Client: The target is a plant small ubiquitin-related modifier, SUMO. Its site combines an exposed strand, hydrophobic side chains and positive charges, so how does a 94-residue minibinder satisfy all three?

The target sequence: MSGIPNSEQEETKPSTDQLVHINLKVKDQNQNEVFFRIKRNTQLKKLMTAYCDRQSVDPNTIVFLFDGRRLKETQTPEELDMEDGDEIDAMLHQTGGSTI

The starting binder: SNAFAAYVIRIGKLLREAKSDEEKLDVLMYAMGVDVYPSDDPKYVARLLKELKGEFAEELRKAIRKEGKLTPEMRKALKEIFAEFDKLEKKFAQ

Computed backbone of the complex, before any changes:
């Protein structure tokens, strides 16, 4: 049994065009931008986790938006029709909580 | 097992068919199960490639202990795979 990830089970793919990741920009409320490459069929939980690890933020404090709608961890770029260069907003869940 | 040999040969074929270093990087990331990585941090990508090469080398050592020998086709694919890891690591370490 191979110790290689499950993706090797797709042995019938004949070309690299099907392997292309897309670039997504993640922008926070301070206009800081970071970029990730992600496969279109990957659950966005992996992107969210990678972002929070990279920015050293608590994932429970961040809401991710695409086209103004909250992203769910189980959604994929493919089902949301995300394209190369698309933007995701990373918003603090509790911004401004000290103002009344 | 024959699954590891078929996997290695397939990766070598995909690398030969790739049209750019970006496509070759995608092939290696796909092969090692990396679905997401930062694209604006080339030094991170270089470190990741170094780590993935090490993981691949360890799997190869396990396969050699189990089977004892590599076919000429596997040897060719392995040389291509390791060369590509090294080339891309150097590219992104700049």
């Amino acid at each position: 049994m191979s110790g290689i990830p499950n993706s090797e089970q797709e042995e019938t793919k004949p070309s690299t065009d099907q392997l292309v990741h897309i670039n997504l920009k993640v922008k926070d409320q301070n206009q800081n931008e970071v970029f990730f490459r992600i496969k279109r069929n990957t659950q966005l939980k992996k992107l969210m986790t990678a972002y929070c690890d990279r920015q050293s933020v608590d994932p429970n404090t961040i809401v991710f938006l695409f086209d103004g709608r909250r992203l769910k961890e189980t959604q994929t770029p493919e089902e949301l029709d995300m394209e190369d260069g698309d933007e995701i907003d990373a918003m603090l869940h509790q911004t401004g909580g000290s103002t009344i | 097992s024959n699954a590891f040999a078929a996997y290695v040969i397939r990766i070598g074929k995909l690398l030969r068919e790739a049209k750019s270093d970006e496509e070759k990087l995608d092939v290696l990331m796909y092969a090692m199960g990396v679905d997401v990585y930062p694209s604006d941090d080339p030094k991170y990508v270089a470190r990741l490639l170094k780590e993935l090469k090490g993981e691949f080398a360890e799997e190869l050592r396990k396969a050699i202990r189990k089977e004892g020998k590599l076919t000429p086709e596997m040897r060719k694919a392995l040389k291509e795979i390791f060369a590509e890891f090294d080339k891309l690591e150097k590219k992104f370490a700049q």

Consultant: All structures and binding outcomes here are computed, not measured. The starting binder lays a short strand, Val36 to Pro38, beside the target's Phe35 to Lys39, with loops and helices contacting either side. Every swap is in the binder, and each variant is built on and compared with the current lead.

Client: Take A18V with D40N. Binder loop residue Ala18 has no steady contact. Asp40, just past the strand, salt-bridges target Arg54, lies against target Val34 and Phe35, and hydrogen-bonds to the latter's backbone. Gain, loss, or wash?

Consultant: A predicted loss. The binder shifts, Asn40 keeps only the packing against target Phe35, and Val18 grazes target Thr16. Binder Pro38 now meets target Arg54, but probably cannot make up for the missing charge pair.

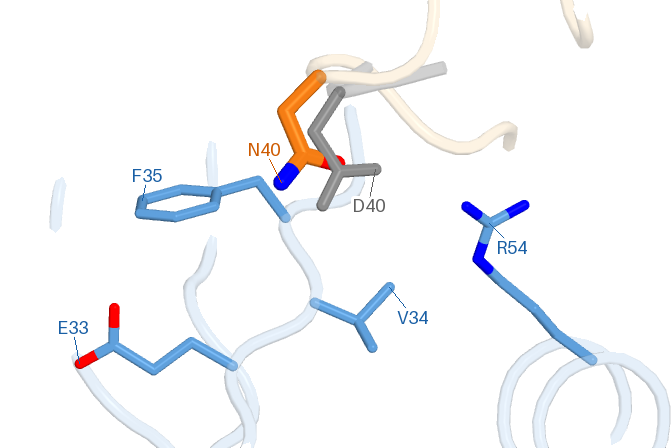
D40N is shown with the old side chain gray, the new one orange, and target Glu33, Val34, Phe35 and Arg54 blue. Here and below, any dashes link polar atoms that lie close in one sampled model; some don't hold up in repeat predictions, and the text doesn't count them.

Client: Should I expect E22Q with F92Y to boost binding? Glu22, in the binder's second helix, rests against target Arg37 and salt-bridges it; Phe92, in the fourth, has no steady contact.

Consultant: Yes, a boost is predicted, and this becomes the current lead. Gln22 stays against target Arg37 without the salt bridge, and Tyr92 remains off the interface. That bridge seems dispensable, but the contacts don't explain the gain, and neither swap can be credited alone.

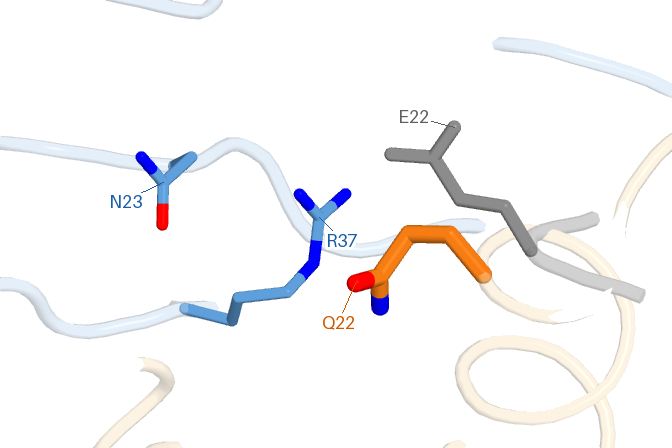
E22Q is shown beside target Asn23 and Arg37.

Client: Does R10A with S39A impair binding? Arg10, in the binder's first helix, brushes target Leu19. Binder loop residue Ser39 lies along target Phe35 to Arg37, hydrogen-bonding to Asn23 and the backbone of Phe35 and Phe36.

Consultant: Yes, predicted binding is impaired. Ala39 keeps the backbone pairing with target Phe35 but loses the other hydrogen bonds. Binder Ala10 and Tyr30 reach target Pro14, which may be poor compensation for the serine hydroxyl.

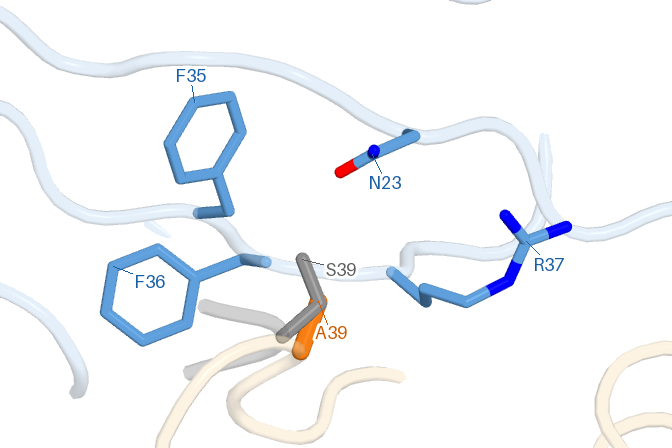
S39A is shown with target Asn23, Phe35, Phe36 and Arg37.

Client: What does D26Y with D40K do to the strength of the complex? Binder Asp26, in the second helix, pairs with target Arg37, and binder Asp40 with target Arg54.

Consultant: It weakens it greatly in the prediction, leaving no reliable pose from which to read contacts. Both acids are gone, and lysine plausibly repels target Arg54.

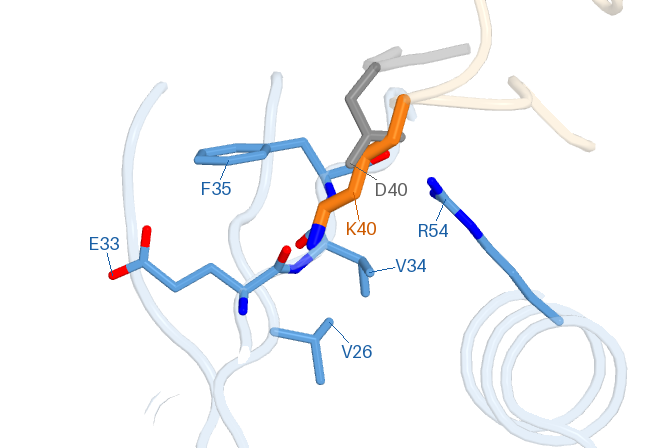
D40K, laid onto the earlier design's pose, is shown near target Val34, Phe35 and Arg54.

Client: Is V34P with V36S likely to gain or lose affinity? Binder Val34, in a loop, makes a backbone hydrogen bond to target His21. Binder Val36 nestles among target Phe36, Ile38, Lys46 and Leu47.

Consultant: It is expected to lose a great deal, and the binder cannot be placed with confidence. Serine is probably too small and polar for that hydrophobic patch, while proline restricts the backbone and removes its amide hydrogen. Either could be responsible.

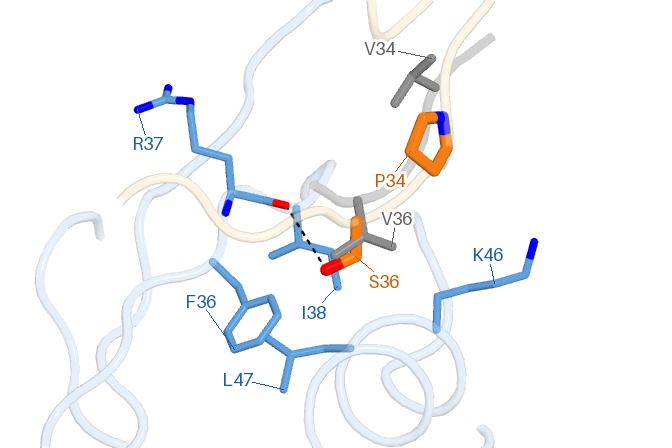
V36S and V34P are shown with target Phe36, Ile38, Lys46 and Leu47.

Client: A quick check on D26P with D40R, replacing the acids paired with target Arg37 and Arg54: gain, loss, or wash?

Consultant: A large predicted loss. The pose moves and both bridges vanish, leaving Pro26 against target His21 and Arg40 against target Phe35. Binder Gln22 also leaves target Arg37. Proline may distort the helix, and arginine brings positive charge to an already positive site.

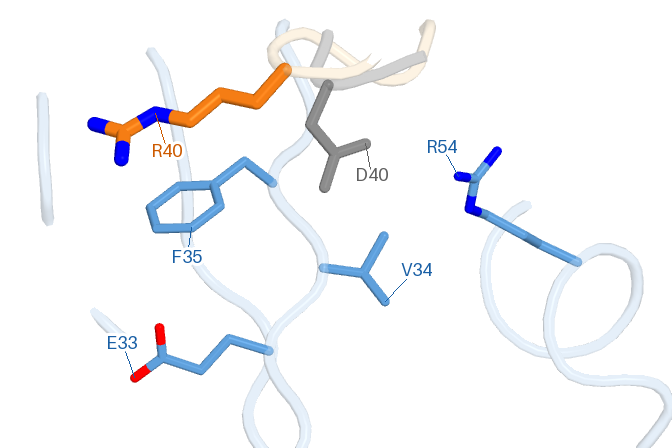
D40R is shown with target Val34, Phe35 and Arg54.

Client: Should I expect a boost from L14M with D26K? Binder Leu14, in the first helix, leans on target Leu19, while Asp26 bridges to target Arg37.

Consultant: No, expect a decline. Met14 has no steady contact, and Lys26 puts its positive charge beside target Arg37. Repulsion is a likely cause, though the lost leucine contact may contribute.

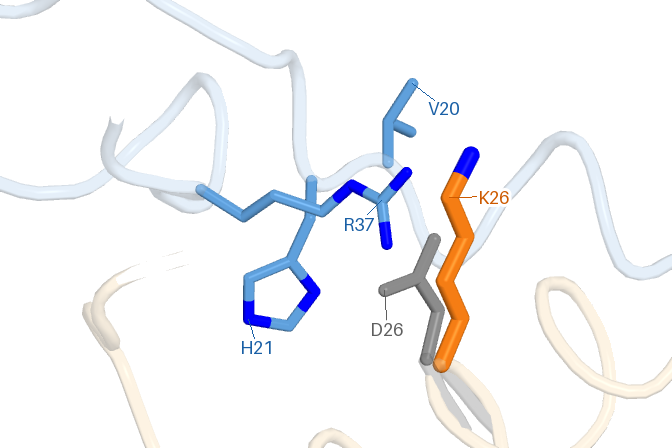
D26K is shown with target Val20, His21 and Arg37.

Client: Does R10M with M29N impair binding? Binder Arg10 only skims target Leu19, and Met29, in the second helix, only skims target His21.

Consultant: Yes, modelled binding is impaired. Met10 reaches target Pro14, but Asn29 makes no steady contact, and binder Val34 and Tyr37 both lose target His21. Asparagine suits helices poorly and may unsettle that region.

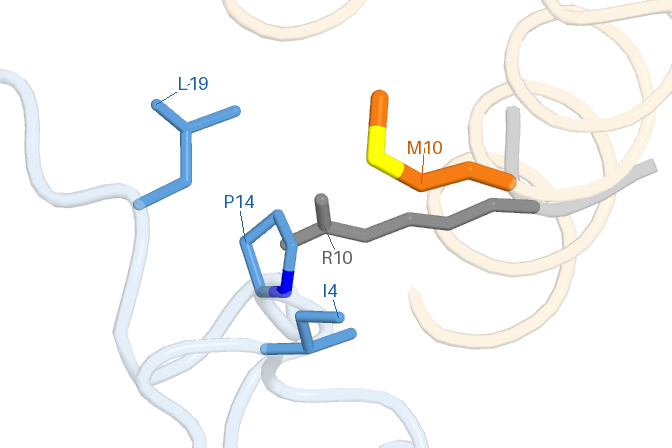
R10M is shown with target Ile4, Pro14 and Leu19.

Client: What does R10Q with L14F do to the complex's strength? Both old residues touch target Leu19, Arg10 only lightly.

Consultant: Nothing notable is predicted, so the current lead stays. Gln10 loses its contact, while Phe14 still rests on target Leu19. Another large hydrophobic side chain can apparently stand in for leucine here.

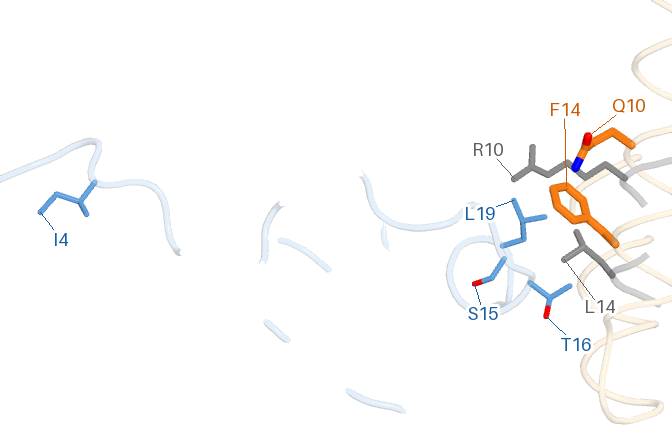
L14F and R10Q are shown with target Ile4, Ser15, Thr16 and Leu19.

Client: Assess D35Q with D40T for affinity. Binder Asp35, just before the strand, salt-bridges target Lys39 and Lys46, pairs backbones with Lys39 and touches Thr42. Binder Asp40 holds target Arg54.

Consultant: A steep loss is predicted, with no dependable pose. Both replacements are polar but neutral, which suggests that hydrogen bonding alone cannot replace the charges flanking the strand.

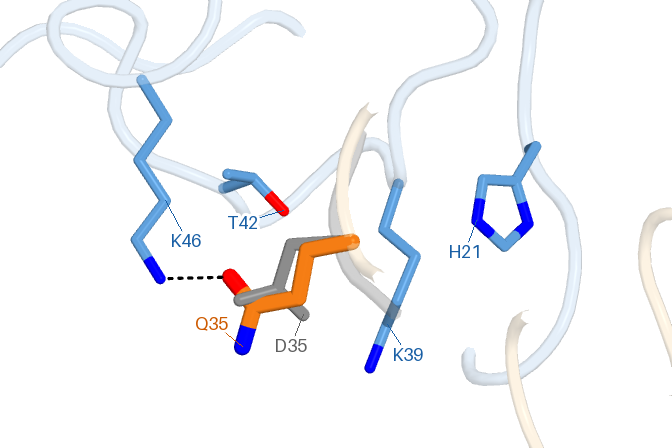
D35Q is shown with target His21, Lys39, Thr42 and Lys46.

Client: Gain, loss, or wash for F4L with D40E? Binder Phe4, in the first helix, has no steady contact in the current lead; Asp40 engages target Val34, Phe35 and Arg54.

Consultant: A computed loss. Leu4 stays clear of the target, and in a shifted pose Glu40 merely rests on target Phe35. Binder Asp41 takes over the bridge to target Arg54, while contacts with target His21 drop away. Glutamate keeps the charge, so its extra length may be the trouble.

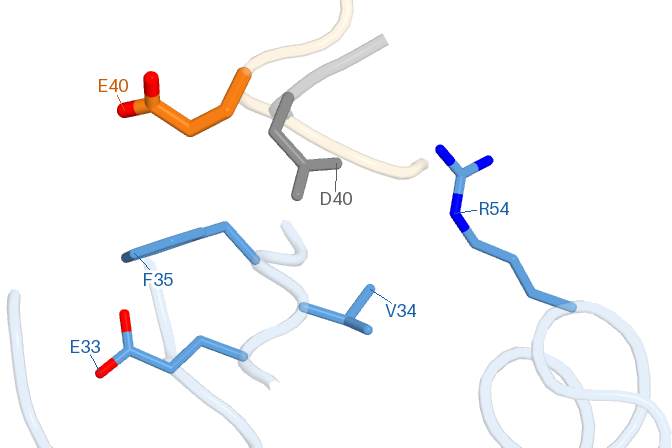
D40E is shown with target Val34, Phe35 and Arg54.

Client: Should A3I with D40P boost binding? Binder Ala3, in the first helix, has no steady contact, whereas Asp40 bonds to target Phe35 and Arg54.

Consultant: No, expect a sharp decline. Ile3 grazes target Ser7, and Pro40 only lies against target Phe35. Binder Asp41 again picks up target Arg54, but binder Ser39 and Val34 each lose a hydrogen bond. Proline probably bends the loop as well as removing the acid.

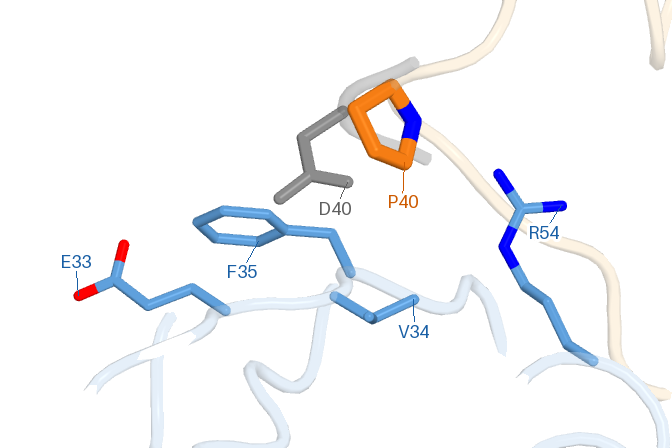
D40P is shown with target Val34, Phe35 and Arg54.

Client: Does D35Y with D40M impair binding? These replace the partners of target Lys39, Lys46 and Arg54.

Consultant: Yes, severely, according to the prediction. The binder shifts, with Tyr35 against target Lys46 and Met40 against target Phe35. Their salt bridges and the backbone pairing with target Lys39 are gone. Hydrophobic bulk seems a poor substitute at these positions.

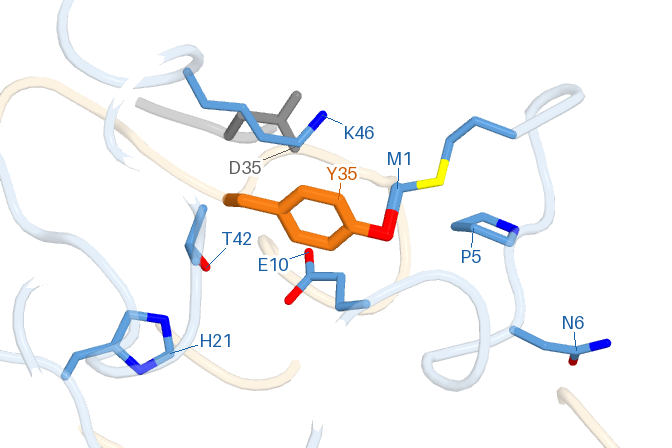
D35Y is shown with target residues including His21, Thr42 and Lys46.

Client: What does F4P with D26H do to the complex? Binder Phe4 has no steady partner, and Asp26 pairs with target Arg37.

Consultant: It is predicted to weaken it greatly. His26 touches and hydrogen-bonds to target Arg37, but without a salt bridge. Pro4 still makes no steady contact, yet may disturb the first helix, so the blame cannot be divided.

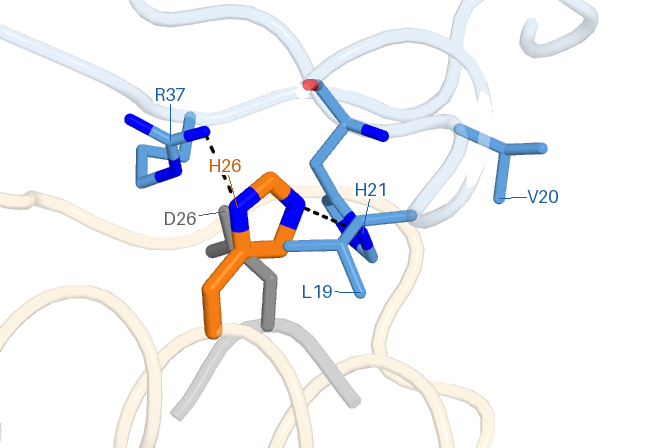
D26H is shown with target Leu19, Val20, His21 and Arg37.

Client: Is L14Y with Y30W likely to gain or lose affinity? Binder Leu14 and Tyr30, from the first and second helices, both sit against target Leu19.

Consultant: It is predicted to gain, and becomes the current lead. Trp30 settles on target Val20 and Tyr14 brushes target Lys13, although binder Tyr37 and Ser39 give up some packing. The broader tryptophan ring may cover this hydrophobic loop better, but neither swap is tested alone.

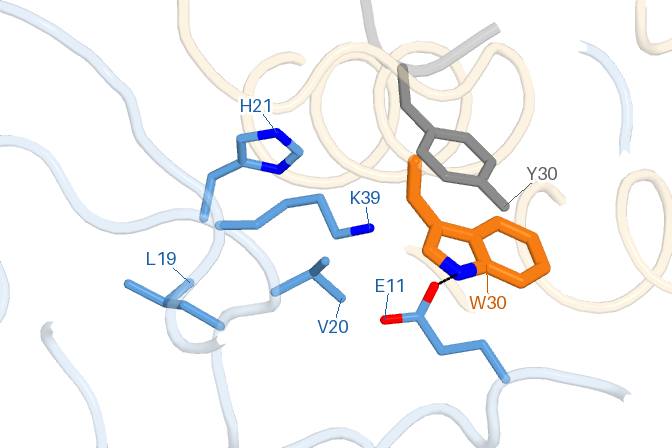
Y30W is shown with target Leu19, Val20, His21 and Lys39.

Client: A quick check on M32H with E55T: gain, loss, or wash? Binder Met32, in the second helix, lightly touches target Ser2 and Gly3; Glu55, in the third, has no steady contact.

Consultant: A predicted loss. Neither new residue holds a contact with the target, and so small an interface change doesn't explain the result.

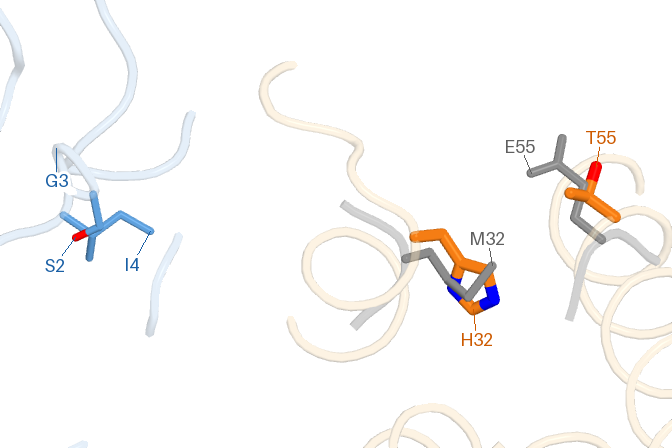
M32H and E55T are shown with target Ser2, Gly3 and Ile4.

Client: Should I expect D26R with D35F to boost binding? Binder Asp26 pairs with target Arg37, and Asp35 with target Lys39 and Lys46.

Consultant: No, expect a large decline, with no trustworthy pose. Arginine would presumably repel target Arg37, and phenylalanine offers the lysines no opposite charge.

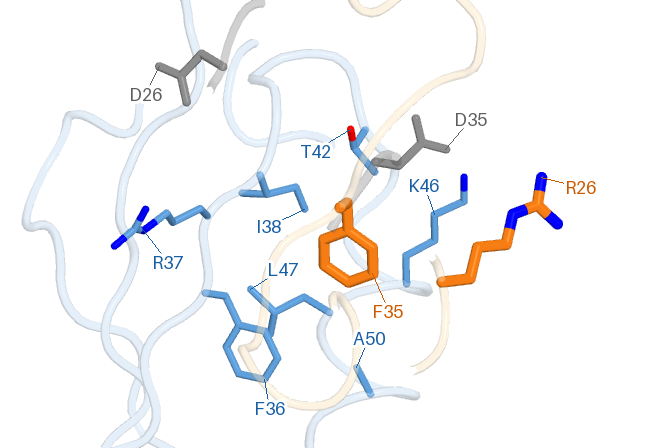
D35F and D26R are shown with target residues including Arg37, Thr42 and Lys46.

Client: Which design comes out best overall?

Consultant: The one carrying E22Q, F92Y, L14Y and Y30W. Its predicted binding is far better than the start's, and its interface is modelled with confidence.

Its sequence: SNAFAAYVIRIGKYLREAKSDQEKLDVLMWAMGVDVYPSDDPKYVARLLKELKGEFAEELRKAIRKEGKLTPEMRKALKEIFAEFDKLEKKYAQ

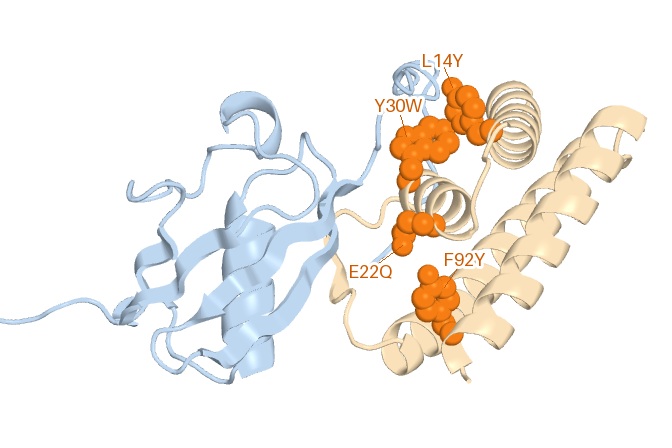
The whole final complex is shown with the target pale blue, the binder pale orange, and side chains that differ from the start as orange spheres.

Client: So what does this target want from a binder?

Consultant: The predictions favor a short strand and flanking loops that pair backbones with target Phe35, Arg37 and Lys39. Within that stretch, they favor a hydrophobic binder Val36 among target Phe36, Ile38 and Leu47, and a small hydroxyl at binder Ser39 for target Asn23.

Around this core they favor aspartates: binder Asp26 for target Arg37, Asp35 for target Lys39 and Lys46, and Asp40 for target Arg54, where even glutamate appears a poorer fit. The edge seems more flexible, accepting neutral Gln22 and favoring the aromatic pair Tyr14 and Trp30 on the binder.

Since the swaps all come in pairs, these individual roles are inferences. The pattern argues against positive or neutral replacements for the three aspartates, a small polar residue at binder position 36, and new prolines in the contacting helices or the loops beside the strand.